The target is the tRNA threonylcarbamoyladenosine biosynthesis protein TsaE from Paucidesulfovibrio.

Target sequence: MPLRLELNDHAATLHLGQSLASVFSRRSRPPALLLTGGLGAGKTTLIRALVESLPGAAQAEVTSPSFNIVNLYPTTPPVAHFDLYRLAQGCLDDDIFELLDSEENWCVVEWAERLHPEDVPTGAVRIEMEASETGRTARIQAMVSSDEEAIRVLLQDYEG

Starting minibinder sequence: MSEEQREELKSILKMMSIVFMALNREFFAELAKNFPDEESFKRAMREAFQAEIEPILEFAEGYDDEEYEKLRKALKSILRAMRRAARQ

Structure prediction before any mutation:
């Protein structure tokens, strides 16, 4: 079952990003994070909190890659931050596809609903974010259920 | 093989089936004509590929971490090649 979270303020969104980094950053192969949701849903804020929690973050300036499609951050693990907002028809350039398909970087993808099914990373974690009047909501579903459970266990201790 | 490894392997094998269909688009388009609608075709394909995937998962069930990693890398390498071919 998908994990459902109420993110009642900005700090809750930051905490979610930090928690995801805590759960996955020391894995040999961190799962790709596939973020969906409209403008203002908190996707970039969450990614910034995640990246800023990683060793090497001082050399990273996290902004939406929008026009460049991907930003690379020299953290540990290295992060590839994709923004597919401007992706027409879901067609990735070959070099962007190769980067997404590579296991060299922890891939975090904004506007992941733009991906064609055959381009979706294996073993990913889907995070659907929505803005609301009182804050944000997040629905988290991992393709590997132990990844989803790891997030659930970490967040159960969260006072929110 | 752990539960986590089993689920990871299943995810790879399922993606291979998706890419396999994309590589053989004309064949599956013709096959789909034998079904009442798109949803029934998709369901039949999921069930057929799941039936092919399950024996592979069962065969690997006793694998230790080293054996699993060799298999995972081989399948990921094949999947990568298939994805590149599907893009042409």
């Amino acid at each position: 079952m998908p994990l459902r979270l109420e993110l009642n303020d900005h700090a809750a969104t930051l905490h979610l990003g930090q928690s995801l980094a805590s759960v996955f950053s020391r894995r040999s192969r961190p799962p790709a994070l596939l973020l969906t949701g409209g403008l203002g849903a908190g996707k970039t804020t969450l990614i910034r909190a995640l990246v800023e929690s990683l060793p090497g973050a001082a050399q990273a300036e996290v902004t939406s890659p929008s026009f460049n499609i991907v930003n690379l951050y020299p953290t540990t693990p290295p992060v590839a931050h994709f923004d597919l907002y401007r992706l027409a028809q879901g067609c990735l350039d070959d070099d962007i596809f190769e980067l997404l398909d590579s296991e060299e970087n922890w891939c975090v993808v904004e506007w992941a609903e733009r991906l064609h099914p055959e381009d979706v990373p294996t073993g990913a974690v889907r995070i659907e974010m929505e803005a609301s009047e009182t804050g944000r909501t997040a629905r988290i579903q991992a393709m590997v259920s132990s990844d989803e459970e790891a997030i659930r266990v970490l967040l159960q201790d969260y006072e929110g | 093989m752990s539960e986590e490894q089993r689920e990871e392997l299943k995810s790879i094998l399922k993606m291979m089936s998706i890419v396999f269909m994309a590589l053989n688009r004309e064949f599956f388009a013709e096959l789909a004509k034998n079904f009442p609608d798109e949803e029934s075709f998709k369901r039949a394909m999921r069930e057929a590929f799941q039936a092919e995937i399950e024996p592979i998962l069962e065969f690997a069930e006793g694998y230790d971490d080293e054996e699993y990693e060799k298999l995972r890398k081989a399948l990921k390498s094949i999947l990568r090649a298939m994805r590149r071919a599907a893009r042409q």

Every structure and outcome here is a computed prediction, untested by experiment.

## Positions 79 and 80

Would changing the binder's leucine 79 to arginine and arginine 80 to histidine weaken its hold? Yes, the predicted hold is far weaker, so the starting design stays.

Leu79 only grazes the target's Thr122. Arg79 reaches the target's Phe97, Asp101 and the backbone of Glu118 and Val120, the site used by the binder's Arg83. His80 trades a salt bridge with the target's Asp101 for hydrogen bonds to it and Glu98. Arg83 finds new partners and the binder's first helix loses contacts, suggesting that crowding shifts the fit, though neither substitution is isolated.

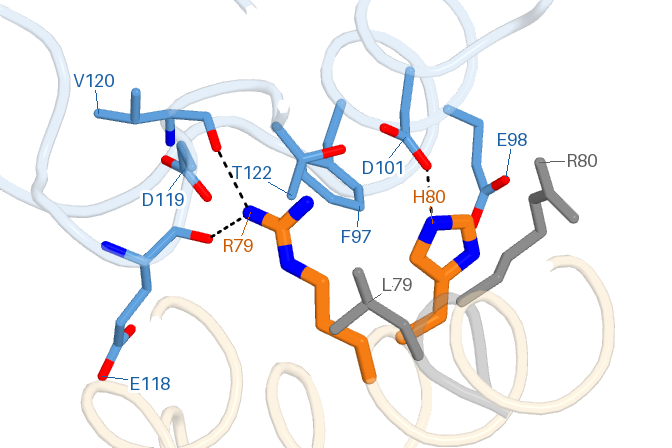
Leucine 79 to arginine and arginine 80 to histidine near the target's Phe97, Asp101 and Glu118, with old side chains gray, new ones orange and target residues blue. Here and below, any dashes link polar atoms that lie close in one sampled model; the text goes by what most predictions agree on, which may be fewer bonds.

## Positions 11 and 84

Does changing serine 11 to glutamine and arginine 84 to lysine reduce binding? Yes, predicted binding falls, and the candidate is dropped.

Ser11 hydrogen-bonds to the backbone of the target's Gly123, whereas the longer Gln11 reaches Met143 instead. Lys84 keeps arginine's salt bridge with the target's Glu98. The visible change is at 11, where a short side chain may fit better, but either substitution could contribute.

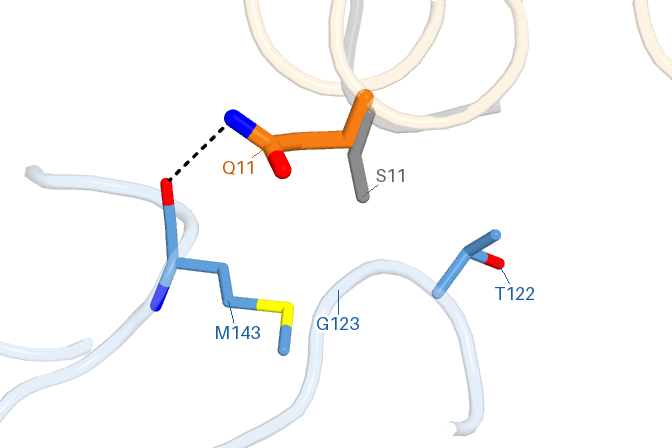
Serine 11 to glutamine beside the target's Gly123 and Met143.

## Positions 80 and 87

How does changing arginines 80 and 87 to lysine affect affinity? Predicted affinity decreases, so both arginines stay.

Lys80 switches its salt bridge from the target's Asp101 to Glu98. Arg87 lies against the target's Phe97, pairs with Asp94 and hydrogen-bonds to the Leu92 backbone; Lys87 retains only the packing. Arginine's broad, flat tip can serve several partners at once, which may be what lysine lacks here.

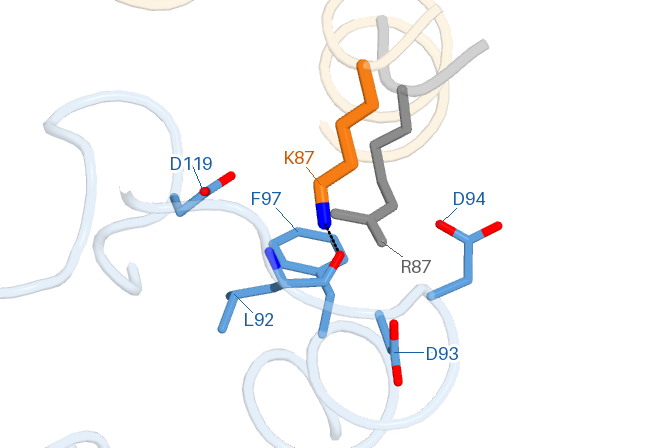
Arginine 87 to lysine near the target's Leu92, Asp94 and Phe97.

## Positions 69 and 72

Would glutamate 69 to glutamine with arginine 72 to lysine compromise the hold? Very likely, and severely, so we keep the starting design.

Glu69 forms a salt bridge with the target's Arg29. Arg72 rests against that same arginine, despite their like charges, and pairs with the target's Glu103. The candidate cannot be placed reliably on the target, so disruption of this charge network is only an inference.

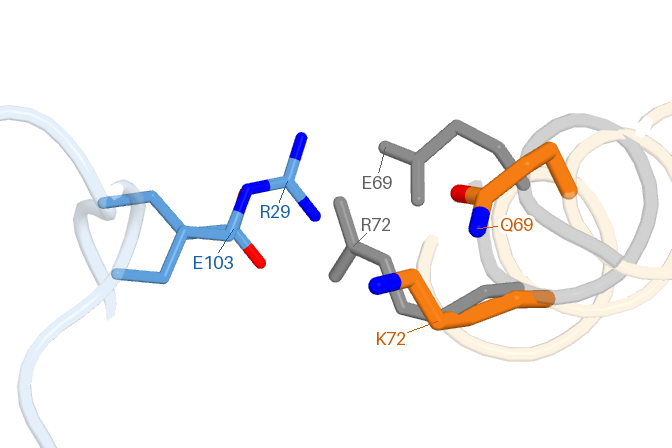
Glutamate 69 to glutamine and arginine 72 to lysine, with the target's Arg29 and Glu103.

## Positions 4 and 22

Does changing glutamate 4 to arginine and alanine 22 to histidine reduce binding? No, predicted binding increases, and this becomes the best design so far.

Glu4 hydrogen-bonds to the target's Ser146. Arg4 instead packs against the target's Val144 and forms a salt bridge with Asp147, though it approaches the positive Arg27. Ala22 has no lasting contact, while His22 reaches the target's Glu118. Either end of the binder's first helix could supply the gain.

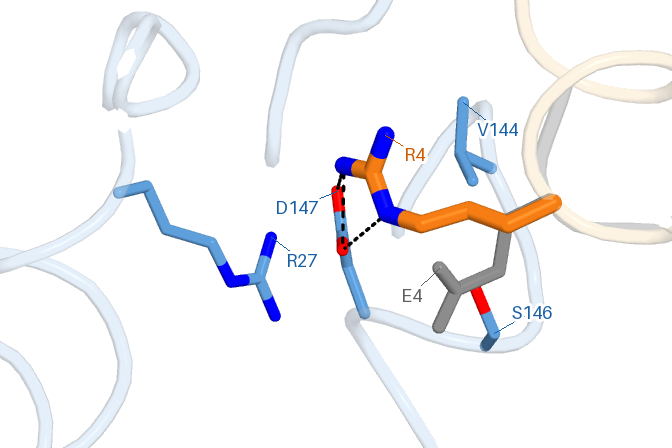
Glutamate 4 to arginine among the target's Arg27, Val144, Ser146 and Asp147.

## Positions 69 and 72 again

What do glutamate 69 to aspartate and arginine 72 to glutamine do to affinity? Predicted affinity drops sharply, and neither is kept.

Asp69 keeps its charge but appears too short to pair with the target's Arg29. Neutral Gln72 merely brushes Arg29 and loses the salt bridge with the target's Glu103. The binder's Lys76 also loses its hydrogen bond to the target's Thr122, so the effect seems to spread along the helix.

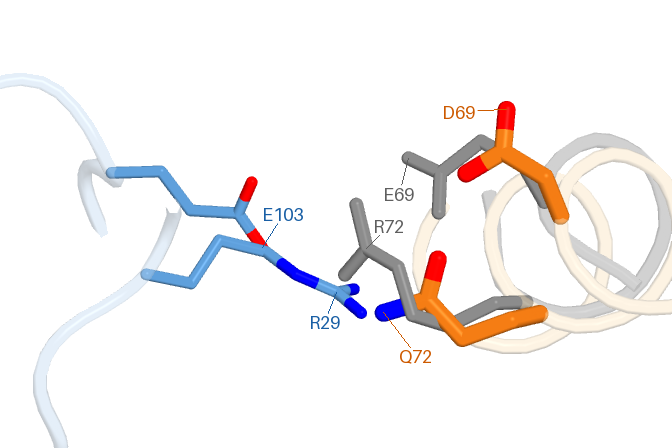
Glutamate 69 to aspartate and arginine 72 to glutamine near the target's Arg29 and Glu103.

## Positions 76 and 83

Would lysine 76 to glutamate with arginine 83 to valine loosen the hold? Yes, the predicted loss is large, and the candidate is set aside.

Lys76 hydrogen-bonds to the target's Thr122. Arg83 ties together the target's Phe97, Asp101 and the backbone of Glu118 and Val120. No dependable bound arrangement emerges for the candidate, but valine cannot make those polar bonds, and Glu76 would bring negative charge toward an acidic surface.

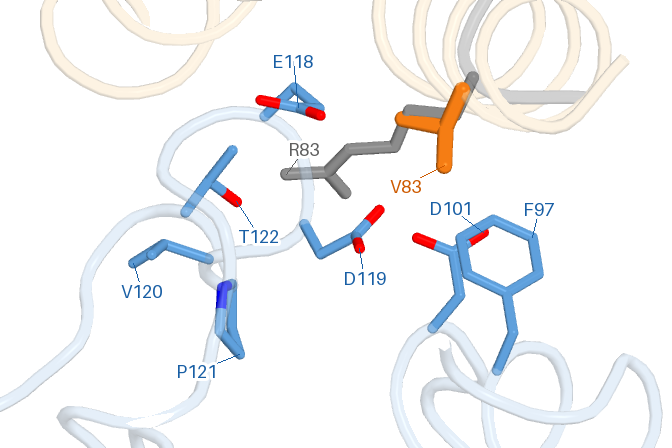
Arginine 83 to valine, laid onto the earlier design's pose, with the target's Phe97, Asp101, Glu118 and Val120.

## Position 15

Does methionine 15 to glutamine reduce binding? No, it raises predicted binding, and Gln15 joins the best design so far.

Met15 packs against the target's Glu118, Val120 and Thr122. Gln15 still touches Thr122 and adds hydrogen bonds to the backbone of the target's Pro117, Glu118 and Val120. An amide of similar length probably satisfies exposed backbone groups that methionine can only cover.

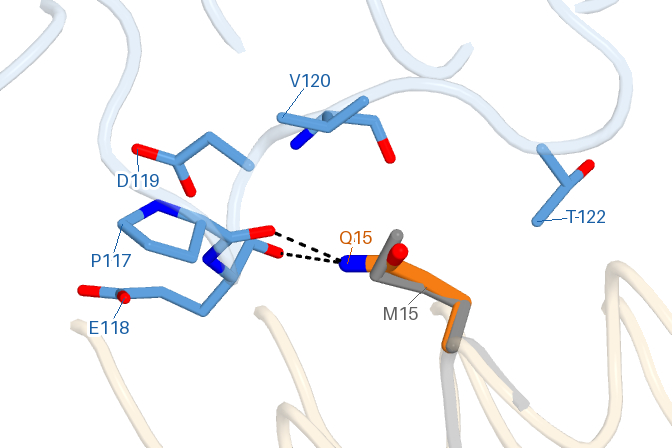
Methionine 15 to glutamine beside the target's Pro117, Glu118, Val120 and Thr122.

## Position 72

How does arginine 72 to asparagine affect affinity? Predicted affinity decreases, so Arg72 stays.

Asn72 scarcely reaches the target's Arg29 and forms no salt bridge with Glu103, while the binder's Lys76 again lets go of the target's Thr122. Arginine's reach and pairing apparently outweigh the cost of sitting beside another positive charge.

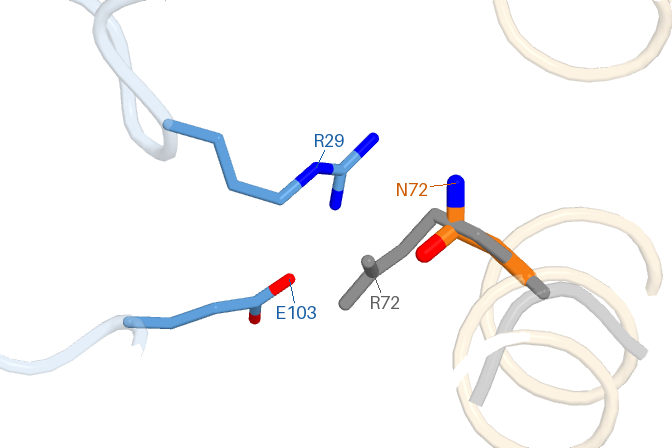
Arginine 72 to asparagine near the target's Arg29 and Glu103.

## Positions 72 and 76

Would exchanging arginine 72 to lysine and lysine 76 to arginine compromise the hold? Yes, the modelled hold is much weaker, and the exchange is discarded.

Lys72 loses the packing on the target's Arg29 and the pairing with Glu103. Arg76 picks up Glu103 and keeps the bond to the target's Thr122, but both new residues sit near Arg29, which loses its salt bridges with the binder's Glu8 and Glu69. Net charge is unchanged, so placement seems to matter.

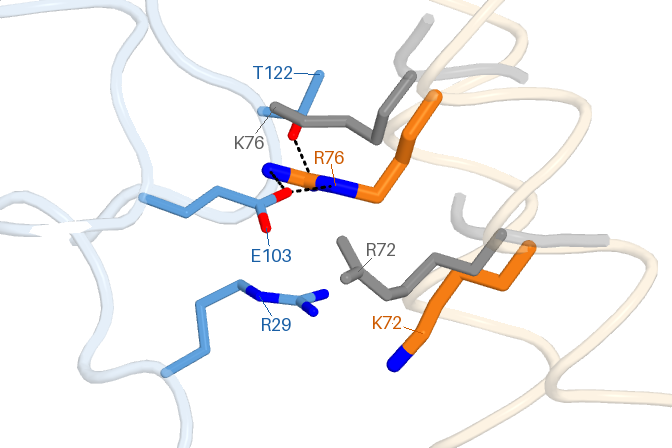
Arginine 72 to lysine and lysine 76 to arginine, with the target's Arg29, Glu103 and Thr122.

## Positions 4 and 79

Does changing arginine 4 to phenylalanine and leucine 79 to isoleucine reduce binding? Yes, predicted binding declines, and neither is carried forward.

Phe4 keeps the packing on the target's Val144 but cannot pair with Asp147. Ile79, like leucine, just skims the target's Thr122. The binder's Arg83 also loses its salt bridge with the target's Asp101, so the cost may extend beyond position 4.

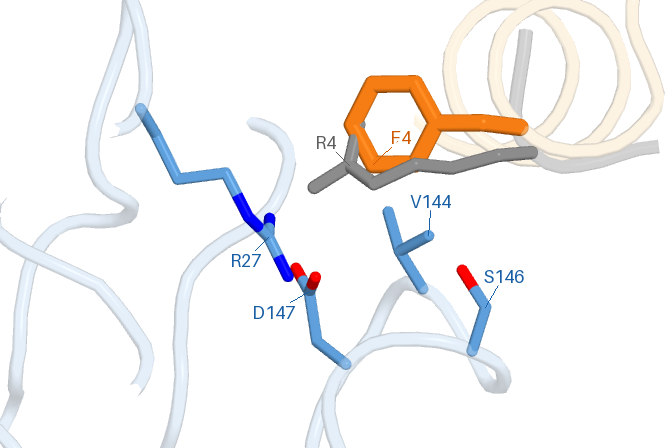
Arginine 4 to phenylalanine near the target's Val144 and Asp147.

## Positions 69 and 84

What happens to affinity with glutamate 69 to aspartate and arginine 84 to tryptophan? There is no discernible predicted effect, and the best design so far stands.

Asp69 gives up the salt bridge with the target's Arg29. Trp84 trades pairing with the target's Glu98 for packing on Asp94 and Phe97. Both salt bridges may be dispensable, or the new packing may offset their loss.

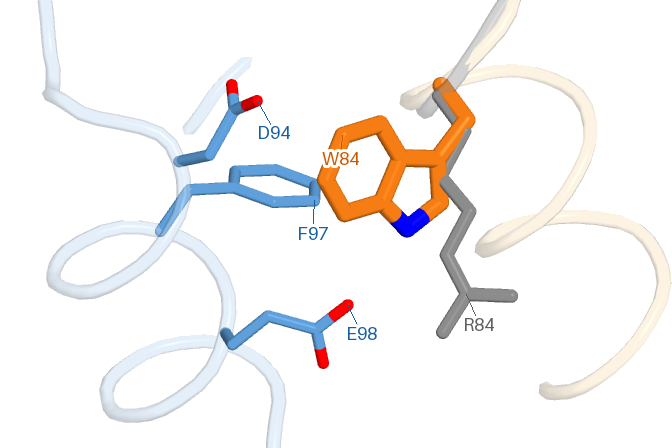
Arginine 84 to tryptophan beside the target's Asp94, Phe97 and Glu98.

## Position 87

Would arginine 87 to asparagine weaken the hold? Yes, the predicted hold weakens, so Arg87 remains.

Asn87 touches the target's Cys91 but abandons Leu92, Asp94 and Phe97. The binder's Arg83 takes up Leu92 and Asp94, leaving its own partners on the target, Asp101, Glu118 and Val120. One arginine apparently cannot cover both sites.

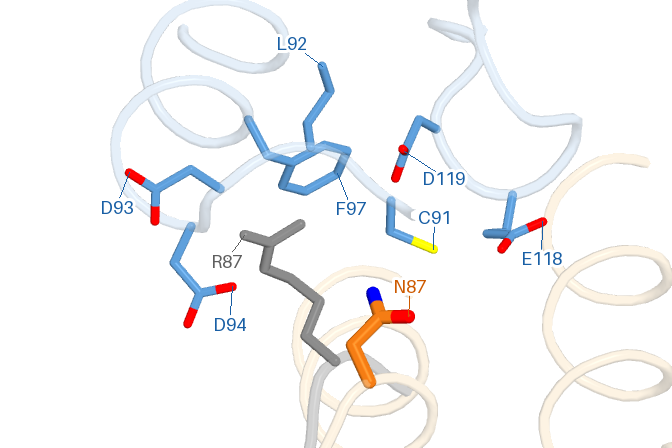
Arginine 87 to asparagine near the target's Cys91, Leu92, Asp94 and Phe97.

## Position 79

Does leucine 79 to phenylalanine reduce binding? Yes, predicted binding falls steeply, and we keep leucine.

Where Leu79 makes little contact, Phe79 packs against the target's Phe97 and Thr122. Yet the binder's Arg83 loses the target's Asp101, and both Arg83 and Gln15 lose their bonds to the target's Glu118 backbone. As with arginine here, extra bulk seems to displace more valuable neighbors.

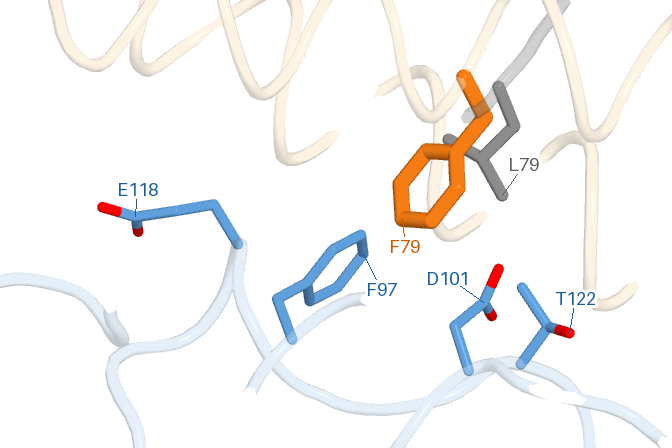
Leucine 79 to phenylalanine beside the target's Phe97 and Thr122.

## Position 15 again

How does glutamine 15 to glutamate affect affinity? Predicted affinity decreases greatly, so Gln15 stays.

The candidate has no trustworthy placement, leaving us to reason from chemistry. Glutamine can donate hydrogen bonds to backbone oxygens of the target's Pro117, Glu118 and Val120. Glutamate has nearly the same shape but cannot donate, and its charge probably repels the target's Glu118 and Asp119.

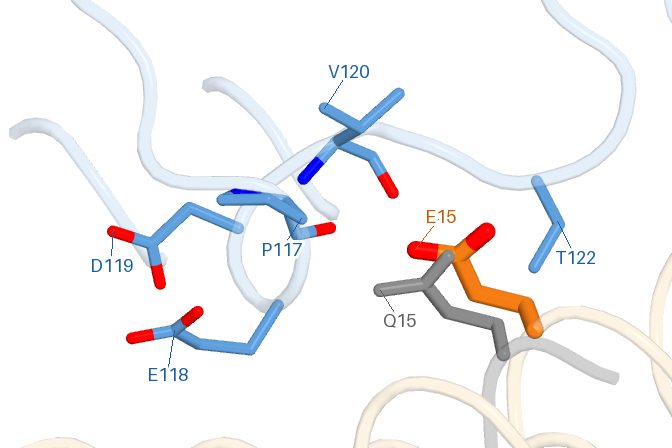
Glutamine 15 to glutamate, with the target's Pro117, Glu118, Asp119 and Val120.

## Positions 80 and 84

Would arginine 80 to histidine with arginine 84 to lysine compromise the hold? Probably not; the predicted hold tightens, and both are kept.

By now Arg80 only packs against the target's Asp101. His80 hydrogen-bonds to the target's Asp101 and Glu98 and packs on Phe97. Lys84 also rests on Phe97, replacing arginine's salt bridge with Glu98. Each substitution appears earlier in a losing pair, so their partners there may be responsible, or the benefit may depend on context.

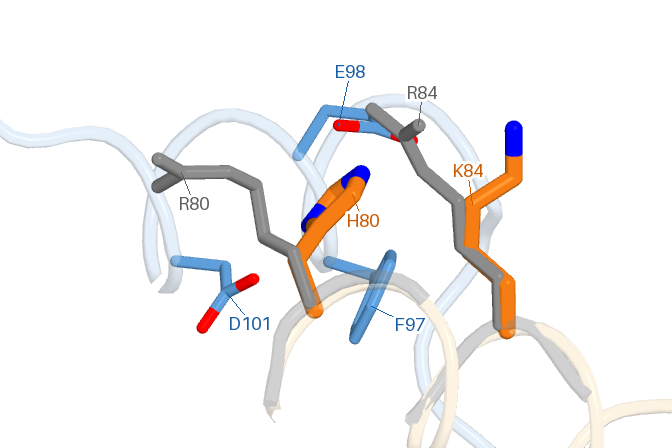
Arginine 80 to histidine and arginine 84 to lysine near the target's Phe97, Glu98 and Asp101.

## What this target wants

The best design overall carries Arg4, Gln15, His22, His80 and Lys84, and is predicted to bind far better than the start.

Final sequence: MSERQREELKSILKQMSIVFMHLNREFFAELAKNFPDEESFKRAMREAFQAEIEPILEFAEGYDDEEYEKLRKALKSILHAMRKAARQ

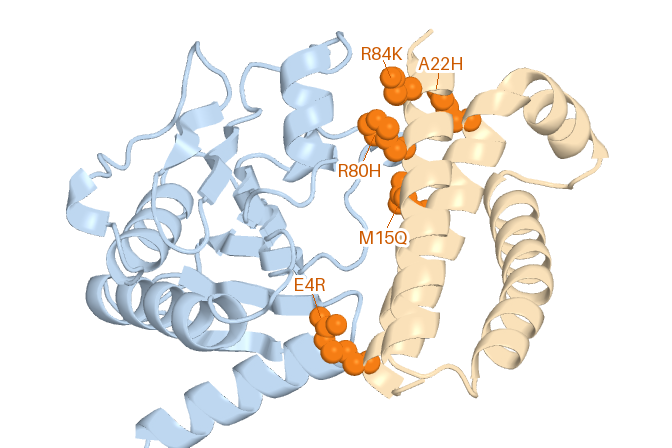
The final complex, with the target pale blue, the binder pale orange and side chains that differ from the start as orange spheres.

Along the binder's third helix, the predictions favor arginines at 83 and 87, which lie against the target's Phe97 while bonding to its acids and backbone. They also favor Arg72 between the target's Arg29 and Glu103, with Lys76 reaching Thr122. His80 and Lys84 work as a pair, though 84 and the acidic 69 appear more tolerant.

Along the first helix, they favor a neutral hydrogen-bond donor, glutamine, at 15, facing the target's backbone around Glu118. Evidence from paired substitutions also supports a small serine at 11, arginine at 4 for the target's Asp147, and histidine at 22 for its Glu118.

The predictions argue against bulk at 79, negative charge at 15, shorter side chains at 72 and 87, and treating lysine and arginine as interchangeable.